# Mutating a minibinder against a Burkholderiaceae surface antigen domain

The surface covered by this binder spans helices, loops and part of a sheet, with hydrophobic side chains lying among polar and positively charged ones. It belongs to a surface antigen domain-containing protein from Burkholderiaceae, and the sequence here may be just one domain.

Target sequence: MHIRSSSYGRLGRLGRRQLQLAVCSVFLSYAAGSYAANLGFLMNTPISYMKQRDLQQLNRAARMALDSKQDGEALDWNNDGTGNSVHVEGTITPLNTRKDGDRSCRTLAIVAKAKGQTQTWAPTACKDDAPDSKWQLLKQ

Starting minibinder, 83 residues: QPLPDPDVFPFIDDNHPDRVHINYDDGEPEVVPAKSEEDALRVAAEYNGLGDIDFEKYPTYEALKEELRKRGVRFFLDLILAD

This is the structural model for those sequences.
Amino acid sequence: MHIRSSSYGRLGRLGRRQLQLAVCSVFLSYAAGSYAANLGFLMNTPISYMKQRDLQQLNRAARMALDSKQDGEALDWNNDGTGNSVHVEGTITPLNTRKDGDRSCRTLAIVAKAKGQTQTWAPTACKDDAPDSKWQLLKQ
Amino acid sequence: QPLPDPDVFPFIDDNHPDRVHINYDDGEPEVVPAKSEEDALRVAAEYNGLGDIDFEKYPTYEALKEELRKRGVRFFLDLILAD
Repeated sequence: MHIRSSSYGRLGRLGRRQLQLAVCSVFLSYAAGSYAANLGFLMNTPISYMKQRDLQQLNRAARMALDSKQDGEALDWNNDGTGNSVHVEGTITPLNTRKDGDRSCRTLAIVAKAKGQTQTWAPTACKDDAPDSKWQLLKQ
Repeated sequence: QPLPDPDVFPFIDDNHPDRVHINYDDGEPEVVPAKSEEDALRVAAEYNGLGDIDFEKYPTYEALKEELRKRGVRFFLDLILAD
């Protein structure tokens, strides 16, 4: 094997078989040998606790916010009733409603809180003007 | 009866793309750190049973991410409004 690189898809990665083994070995060594200031990245975050039913509840709230809330008006959401022992809650706030040709777009500020931590995302959602179209996120 | 297979769906949070999130149905979640964003895609592929992908076919982060997305690797923002 001639060259190893830290970037996937670049020259310098080992061959495929050794790359697969190296990923497992490097992962274990990385966990043991990476004492740099980045150890904080090992913490769980609110979405680490969300399961499929929690995501379904978030998605229902997101659609309701996009359909019924004004820009800057937050919709509260939580995961009550999903069966998850970890409580997750937050807000969804549409922002910056605008037209883009034949479609409407809104920034969708999503907040999730769990276990004393908070995460936020602000993707753009768009919907065609057709009466039965659905809101969809633009690919990030 | 064998131990319940956890309802595991490994996914990547676009805000922390150097790690893979592992949810278990009956346990504490785990975060699997990776050496880089590119290595996190490989880790996610391994957890999804896709470790035999020819990664050299996908020379950019975006190309590999798109191929893994097509094969069912989950990215958090892709799950929003996807119902």

All structures and binding outcomes here are computed, not measured. Each trial mutates the best design so far and is compared with it, and mutations carry forward only where stated. Residues belong to the binder unless marked as the target's.

## Trial 1

What happens with D39→S, D54→E and L81→H?

Predicted binding is essentially unchanged. Loop residue L81 nestles among target A62, R63, L66 and W135 to L137, whereas histidine keeps only a backbone hydrogen bond to target N59. New packing by nearby L79, A82 and D83 may compensate.

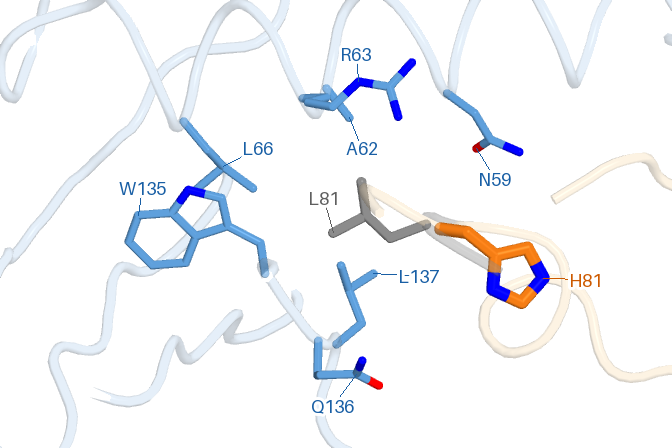
L81→H, with the old side chain gray, the new one orange, and target residues including N59, R63 and W135 blue. Here and below, any dashes link polar atoms that lie close in one sampled model; only those that persist from model to model count as bonds in the text.

## Trial 2

How do F11→K and D54→E fare?

The calculation strongly disfavors them, and cannot place the binder reliably. F11, on the first strand, rests against target I47, while D54 has no steady contact. Charged lysine is plausibly a poor partner for isoleucine.

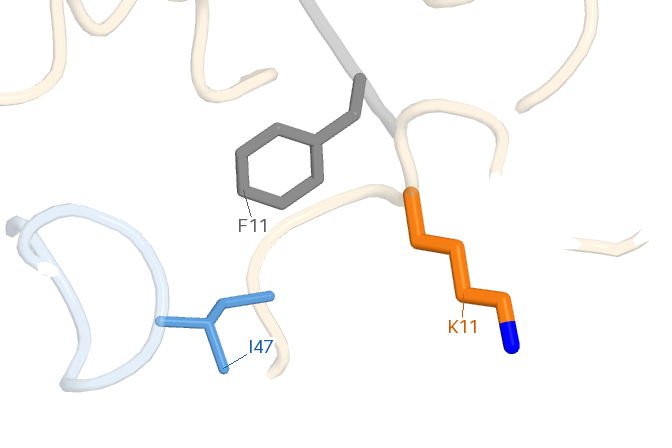
F11→K beside target I47, overlaid on the earlier pose.

## Trial 3

What follows from P10→I, F11→Y and L79→Q?

The modelled interaction gets stronger, and all three carry forward. Tyrosine keeps a ring against target I47 and adds a hydrogen bond to its backbone. I10 makes no steady contact, and Q79 retains the backbone bond to target N59. Tyrosine is a plausible contributor, but is not tested alone.

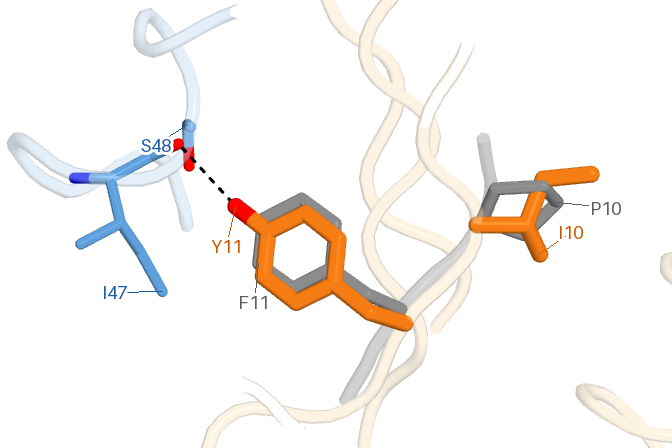
F11→Y and P10→I with target I47 and S48.

## Trial 4

What do F76→P and A82→E do?

The design ranks far worse, and its placement is uncertain. Loop residue F76 had lain against target I47, L55 and W121, while A82 grazed target N59 and R63. This trial cannot separate the two mutations.

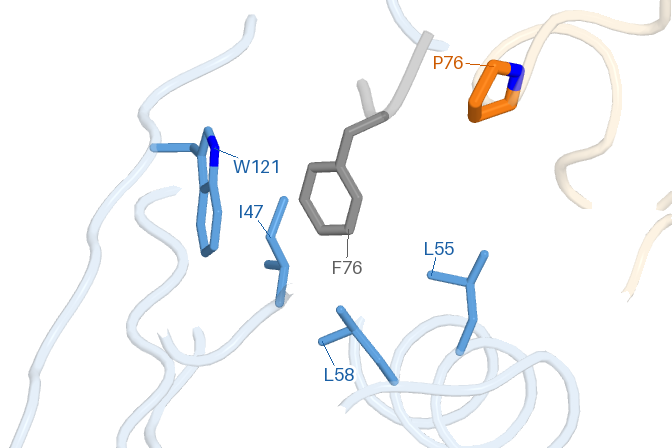
F76→P overlaid on the earlier pose, near target I47, L55 and W121.

## Trial 5

How does the design respond to I80→V and L81→W?

It is predicted to bind much more weakly. Tryptophan keeps leucine's packing partners, but valine lacks isoleucine's contact with target L137, and the backbone bonds to target N59 rearrange. The altered side-chain sizes may displace this terminal loop.

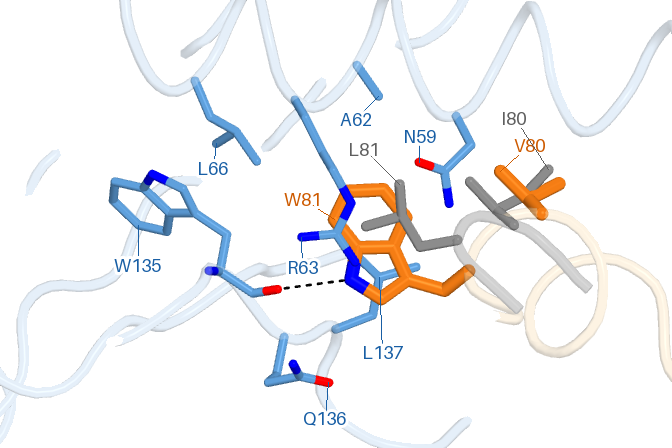
L81→W and I80→V with target N59, W135 and L137.

## Trial 6

What comes of F76→D and L81→A?

They are predicted to impair binding severely, and no dependable pose emerges. Both remove large hydrophobic side chains from the interface, which may cost too much packing at once.

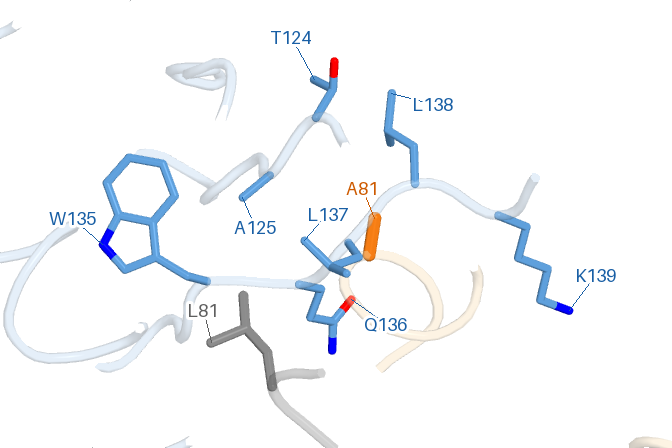
L81→A overlaid on the earlier pose, near target W135, Q136 and L137.

## Trial 7

Where do R19→M and L77→I leave the design?

It ranks worse. Position 19, on the second strand, loses target M43. Loop residue L77 had leaned on target W121 and Q140, but isoleucine only brushes target W121 and L137, perhaps because it branches closer to the backbone.

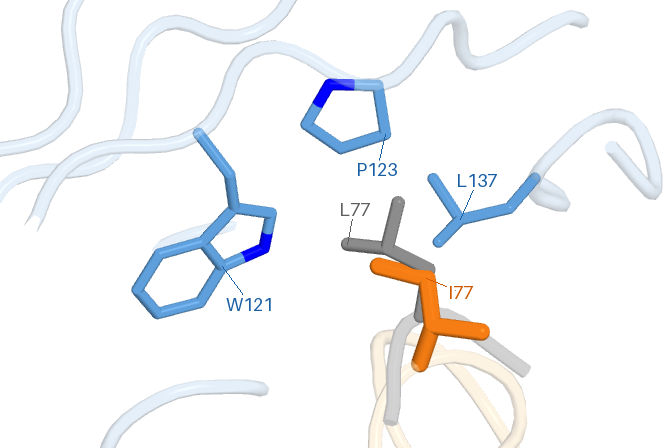
L77→I with target W121, P123 and L137.

## Trial 8

What if H16→A accompanies F76→P and A82→E?

The combination is strongly disfavored by the calculation, again without a reliable pose. Loop residue H16 had only skimmed target Q119, and shortening it does not rescue the pair from trial 4.

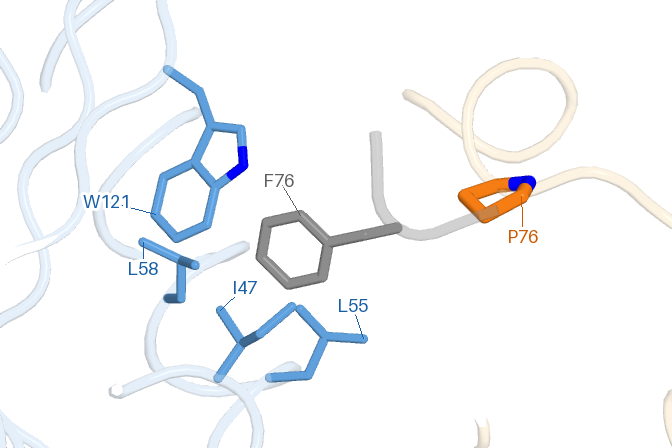
F76→P overlaid on the earlier pose, with target I47, L55, L58 and W121.

## Trial 9

How do D7→Q, F9→S and A82→W affect the interaction?

The modelled interaction weakens. W82 gains a backbone hydrogen bond to target R63, but position 9 on the first strand loses target Q52 and L55. Serine is probably too small to replace the ring there.

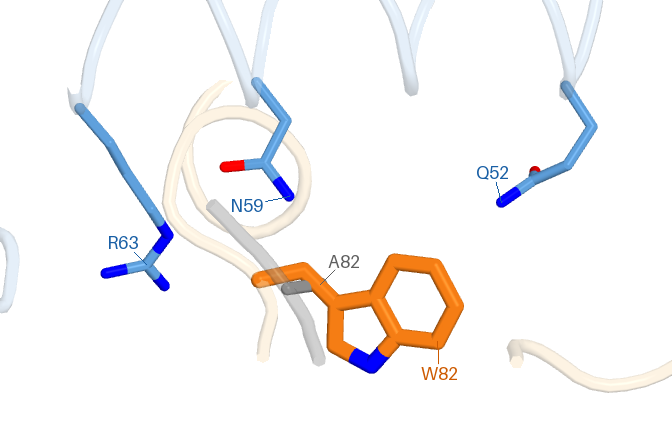
A82→W with target Q52, N59 and R63.

## Trial 10

What is the effect of R19→E and V31→L?

Weaker binding is predicted. Glutamate loses arginine's packing against target M43, and P33 loses that partner too. On the third strand, L31 keeps target M43 but gives up target N44, so either mutation could loosen this patch.

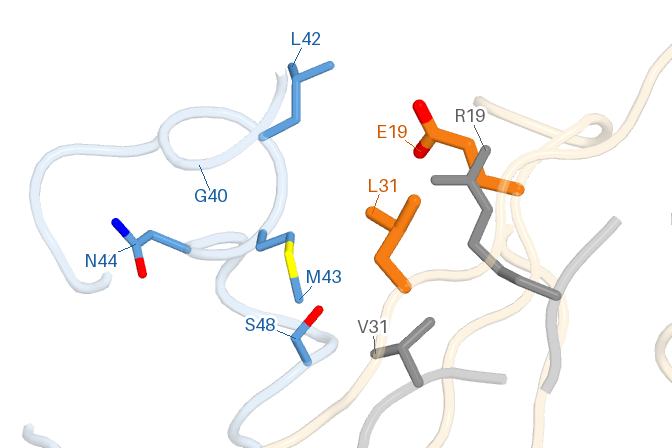
V31→L and R19→E with target M43 and N44.

## Trial 11

What happens with Y24→F and L81→F?

The calculation disfavors them. Loop residue F24 gains target L19 and Q20, while F81 reaches target L108 but leaves target W135 and Q136. D25 and Q79 lose backbone bonds to the target, which may outweigh the new packing.

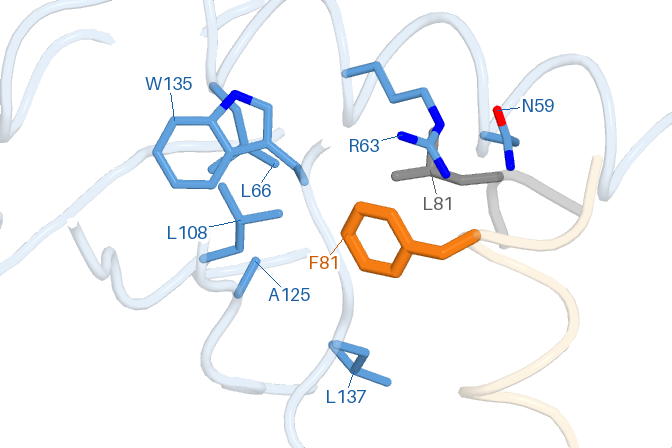
L81→F with target L66, L108 and W135.

## Trial 12

How do V31→T and R69→K fare?

The design ranks about the same. Threonine, shaped like valine, stays against target M43 and replaces packing with a hydrogen bond at target N44. R69, on the second helix, had little contact to lose.

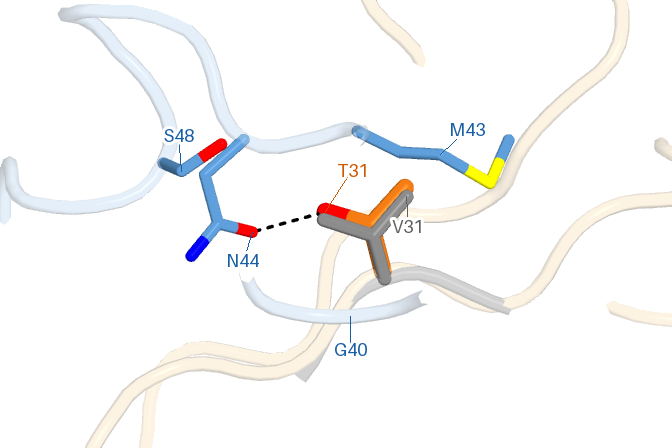
V31→T with target M43, N44 and S48.

## Trial 13

What follows from N15→G, D25→N and V31→Y?

They are predicted to impair binding. Loop positions 15 and 25 lose hydrogen bonds to target T120 and K51, respectively. Tyrosine meets target G40 instead of target M43 and N44, suggesting that it is too bulky for valine's place.

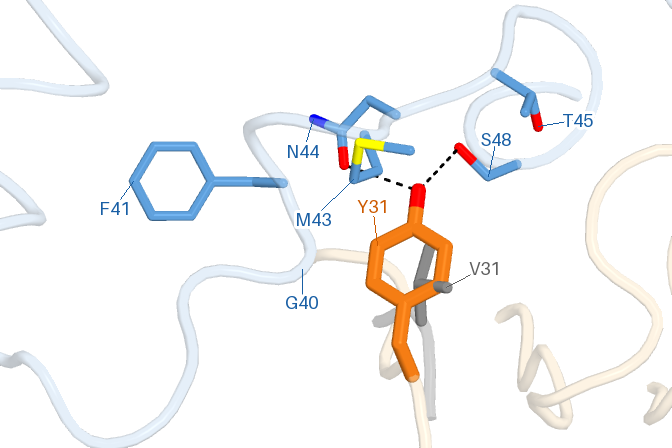
V31→Y with target G40, M43 and N44.

## Trial 14

What do N15→Y and F76→D do?

This variant ranks far worse and cannot be placed with confidence. N15 had bonded to the backbone of target T120. As in trial 6, aspartate puts a charge where a ring met hydrophobic residues, a plausible but unisolated cost.

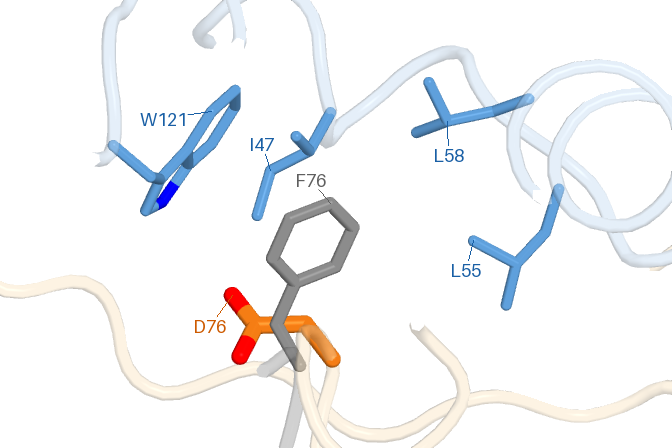
F76→D overlaid on the earlier pose, near target I47, L55 and W121.

## Trial 15

How does the design respond to D13→T and R69→G?

It is predicted to bind more weakly. Loop residue D13 had hydrogen-bonded to target Q119 and W121, and threonine reproduces neither bond. Glycine might also destabilize the second helix.

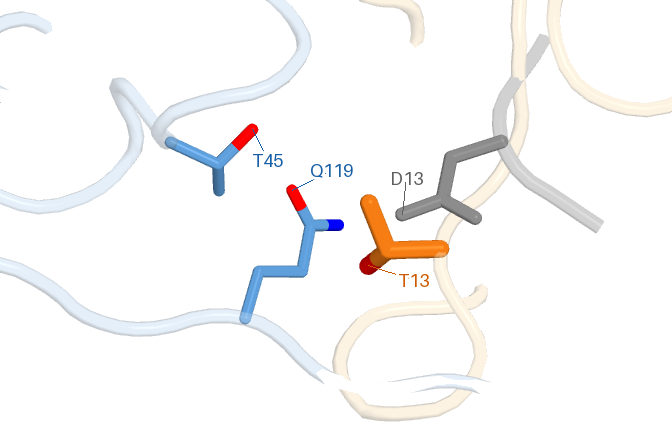
D13→T with target T45 and Q119.

## Trial 16

What comes of Y11→Q, P33→Y and L81→E?

The calculation heavily disfavors them and yields no trustworthy pose. The original residues met target I47, M43 and the patch around L66, respectively. More polar side chains at 11 and 81 may suit those surfaces poorly.

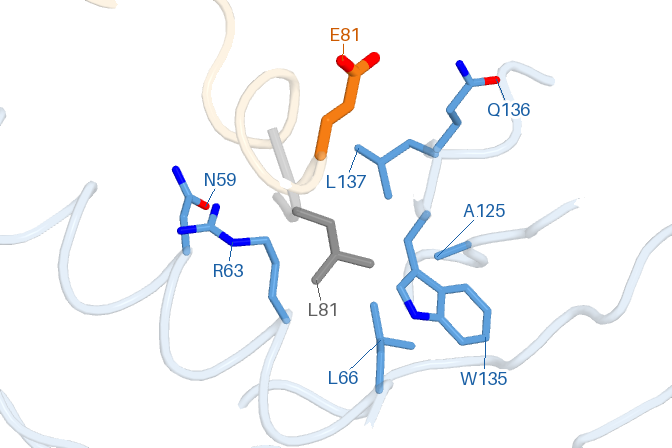
L81→E with target R63, L66 and W135.

## Trial 17

Where do P6→K, D26→E and F76→Y leave the design?

The modelled interaction gets weaker. Loop positions 6 and 26 have little contact before or after. Y76 bonds to the backbone of target M50 but leaves target W121. Y11 and N15 lose hydrogen bonds as the binder shifts, possibly offsetting the gain.

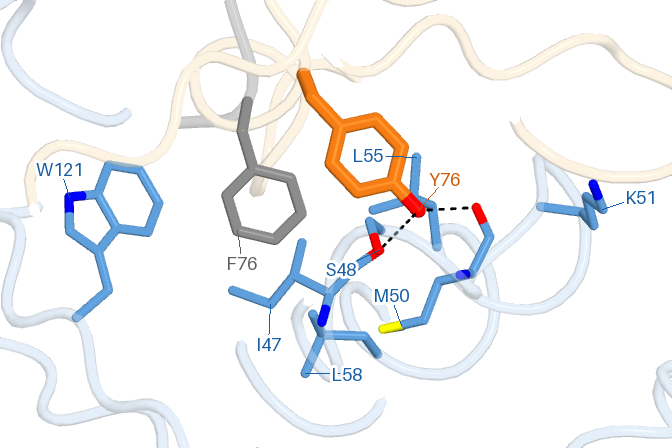
F76→Y with target I47, M50, L55 and W121.

## Trial 18

What is the effect of Y11→F, F76→A and L77→K?

The result ranks worse. F11 lacks the hydroxyl for bonding to target I47, A76 only grazes target I47 and L55, and K77 keeps target W121 but loses target Q140. Any of these could contribute.

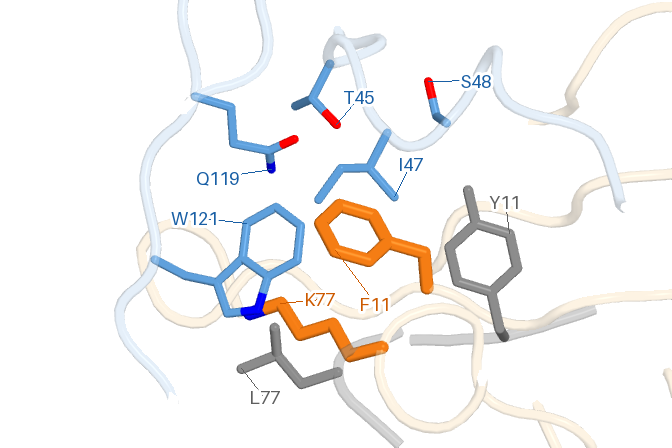
L77→K and Y11→F with target I47, Q119 and W121.

## Trial 19

What happens with D54→P and F76→P?

The design is predicted to bind much more tightly, and both mutations are kept. P54 has no steady target contact, and P76 retains only target L55. As the binder shifts, Y11 trades its hydrogen bond to target I47 for one to target Q119, H21 bonds to target N44, and N15 loses target T120.

These contacts do not readily explain so large a gain, though proline may stiffen the loops usefully. F76→P also appears in trials 4 and 8, so its context matters: A82→E may hurt there, D54→P may help here, or both.

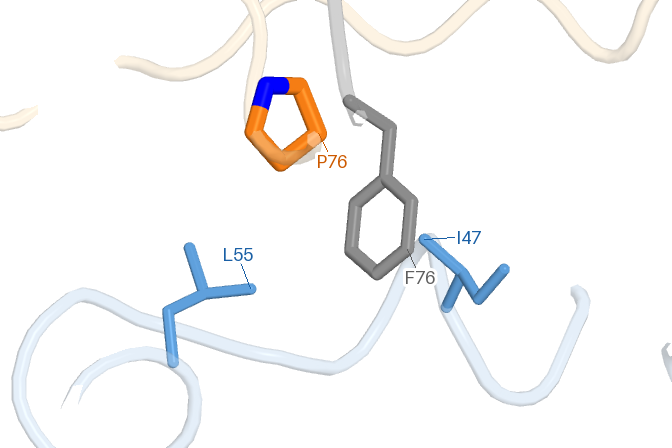
F76→P with target I47 and L55, the old binder overlaid on the new pose.

## The best design

The design from trial 19 is the best overall. It carries P10→I, F11→Y, D54→P, F76→P and L79→Q, ranks far better than the start, and has a confidently predicted interface.

Final sequence: QPLPDPDVFIYIDDNHPDRVHINYDDGEPEVVPAKSEEDALRVAAEYNGLGDIPFEKYPTYEALKEELRKRGVRFPLDQILAD

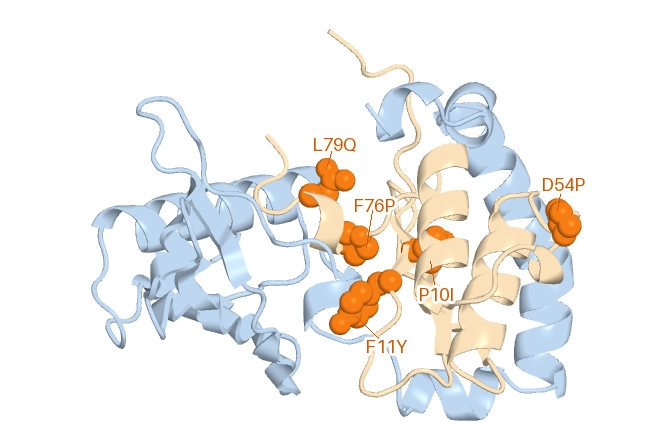
The final complex, with the target pale blue, the binder pale orange and the side chains that differ from the start as orange spheres.

## What this target wants from a binder

The predictions favor hydrophobic packing bordered by hydrogen bonds, though every trial combines mutations, so individual preferences are inferred. On the strands, they favor aromatic rings at 9 and 11, facing target L55 and I47, with tyrosine at 11 adding a hydrogen bond. Position 31 suits compact valine or threonine near target N44. In the best model, D13 bonds to target Q119, H21 to target N44, and N23 to target S48, M50 and K51.

In the terminal loop, the predictions favor aliphatic L77, I80 and L81 against target W121, L58, L66, W135 and L137, with D83 pairing with target R63. Histidine at 81 is tolerated in one combination. Position 76 need not be aromatic, since proline is favored there when paired with proline at 54.

The calculations argue against combinations containing lysine or glutamine at 11, aspartate at 76, or glutamate at 81 or 82. They also disfavor those with serine at 9, threonine at 13, larger residues at 31, or alanine, phenylalanine or tryptophan at 81. A new contact often comes with losses elsewhere, so it should be weighed across the whole modelled interface.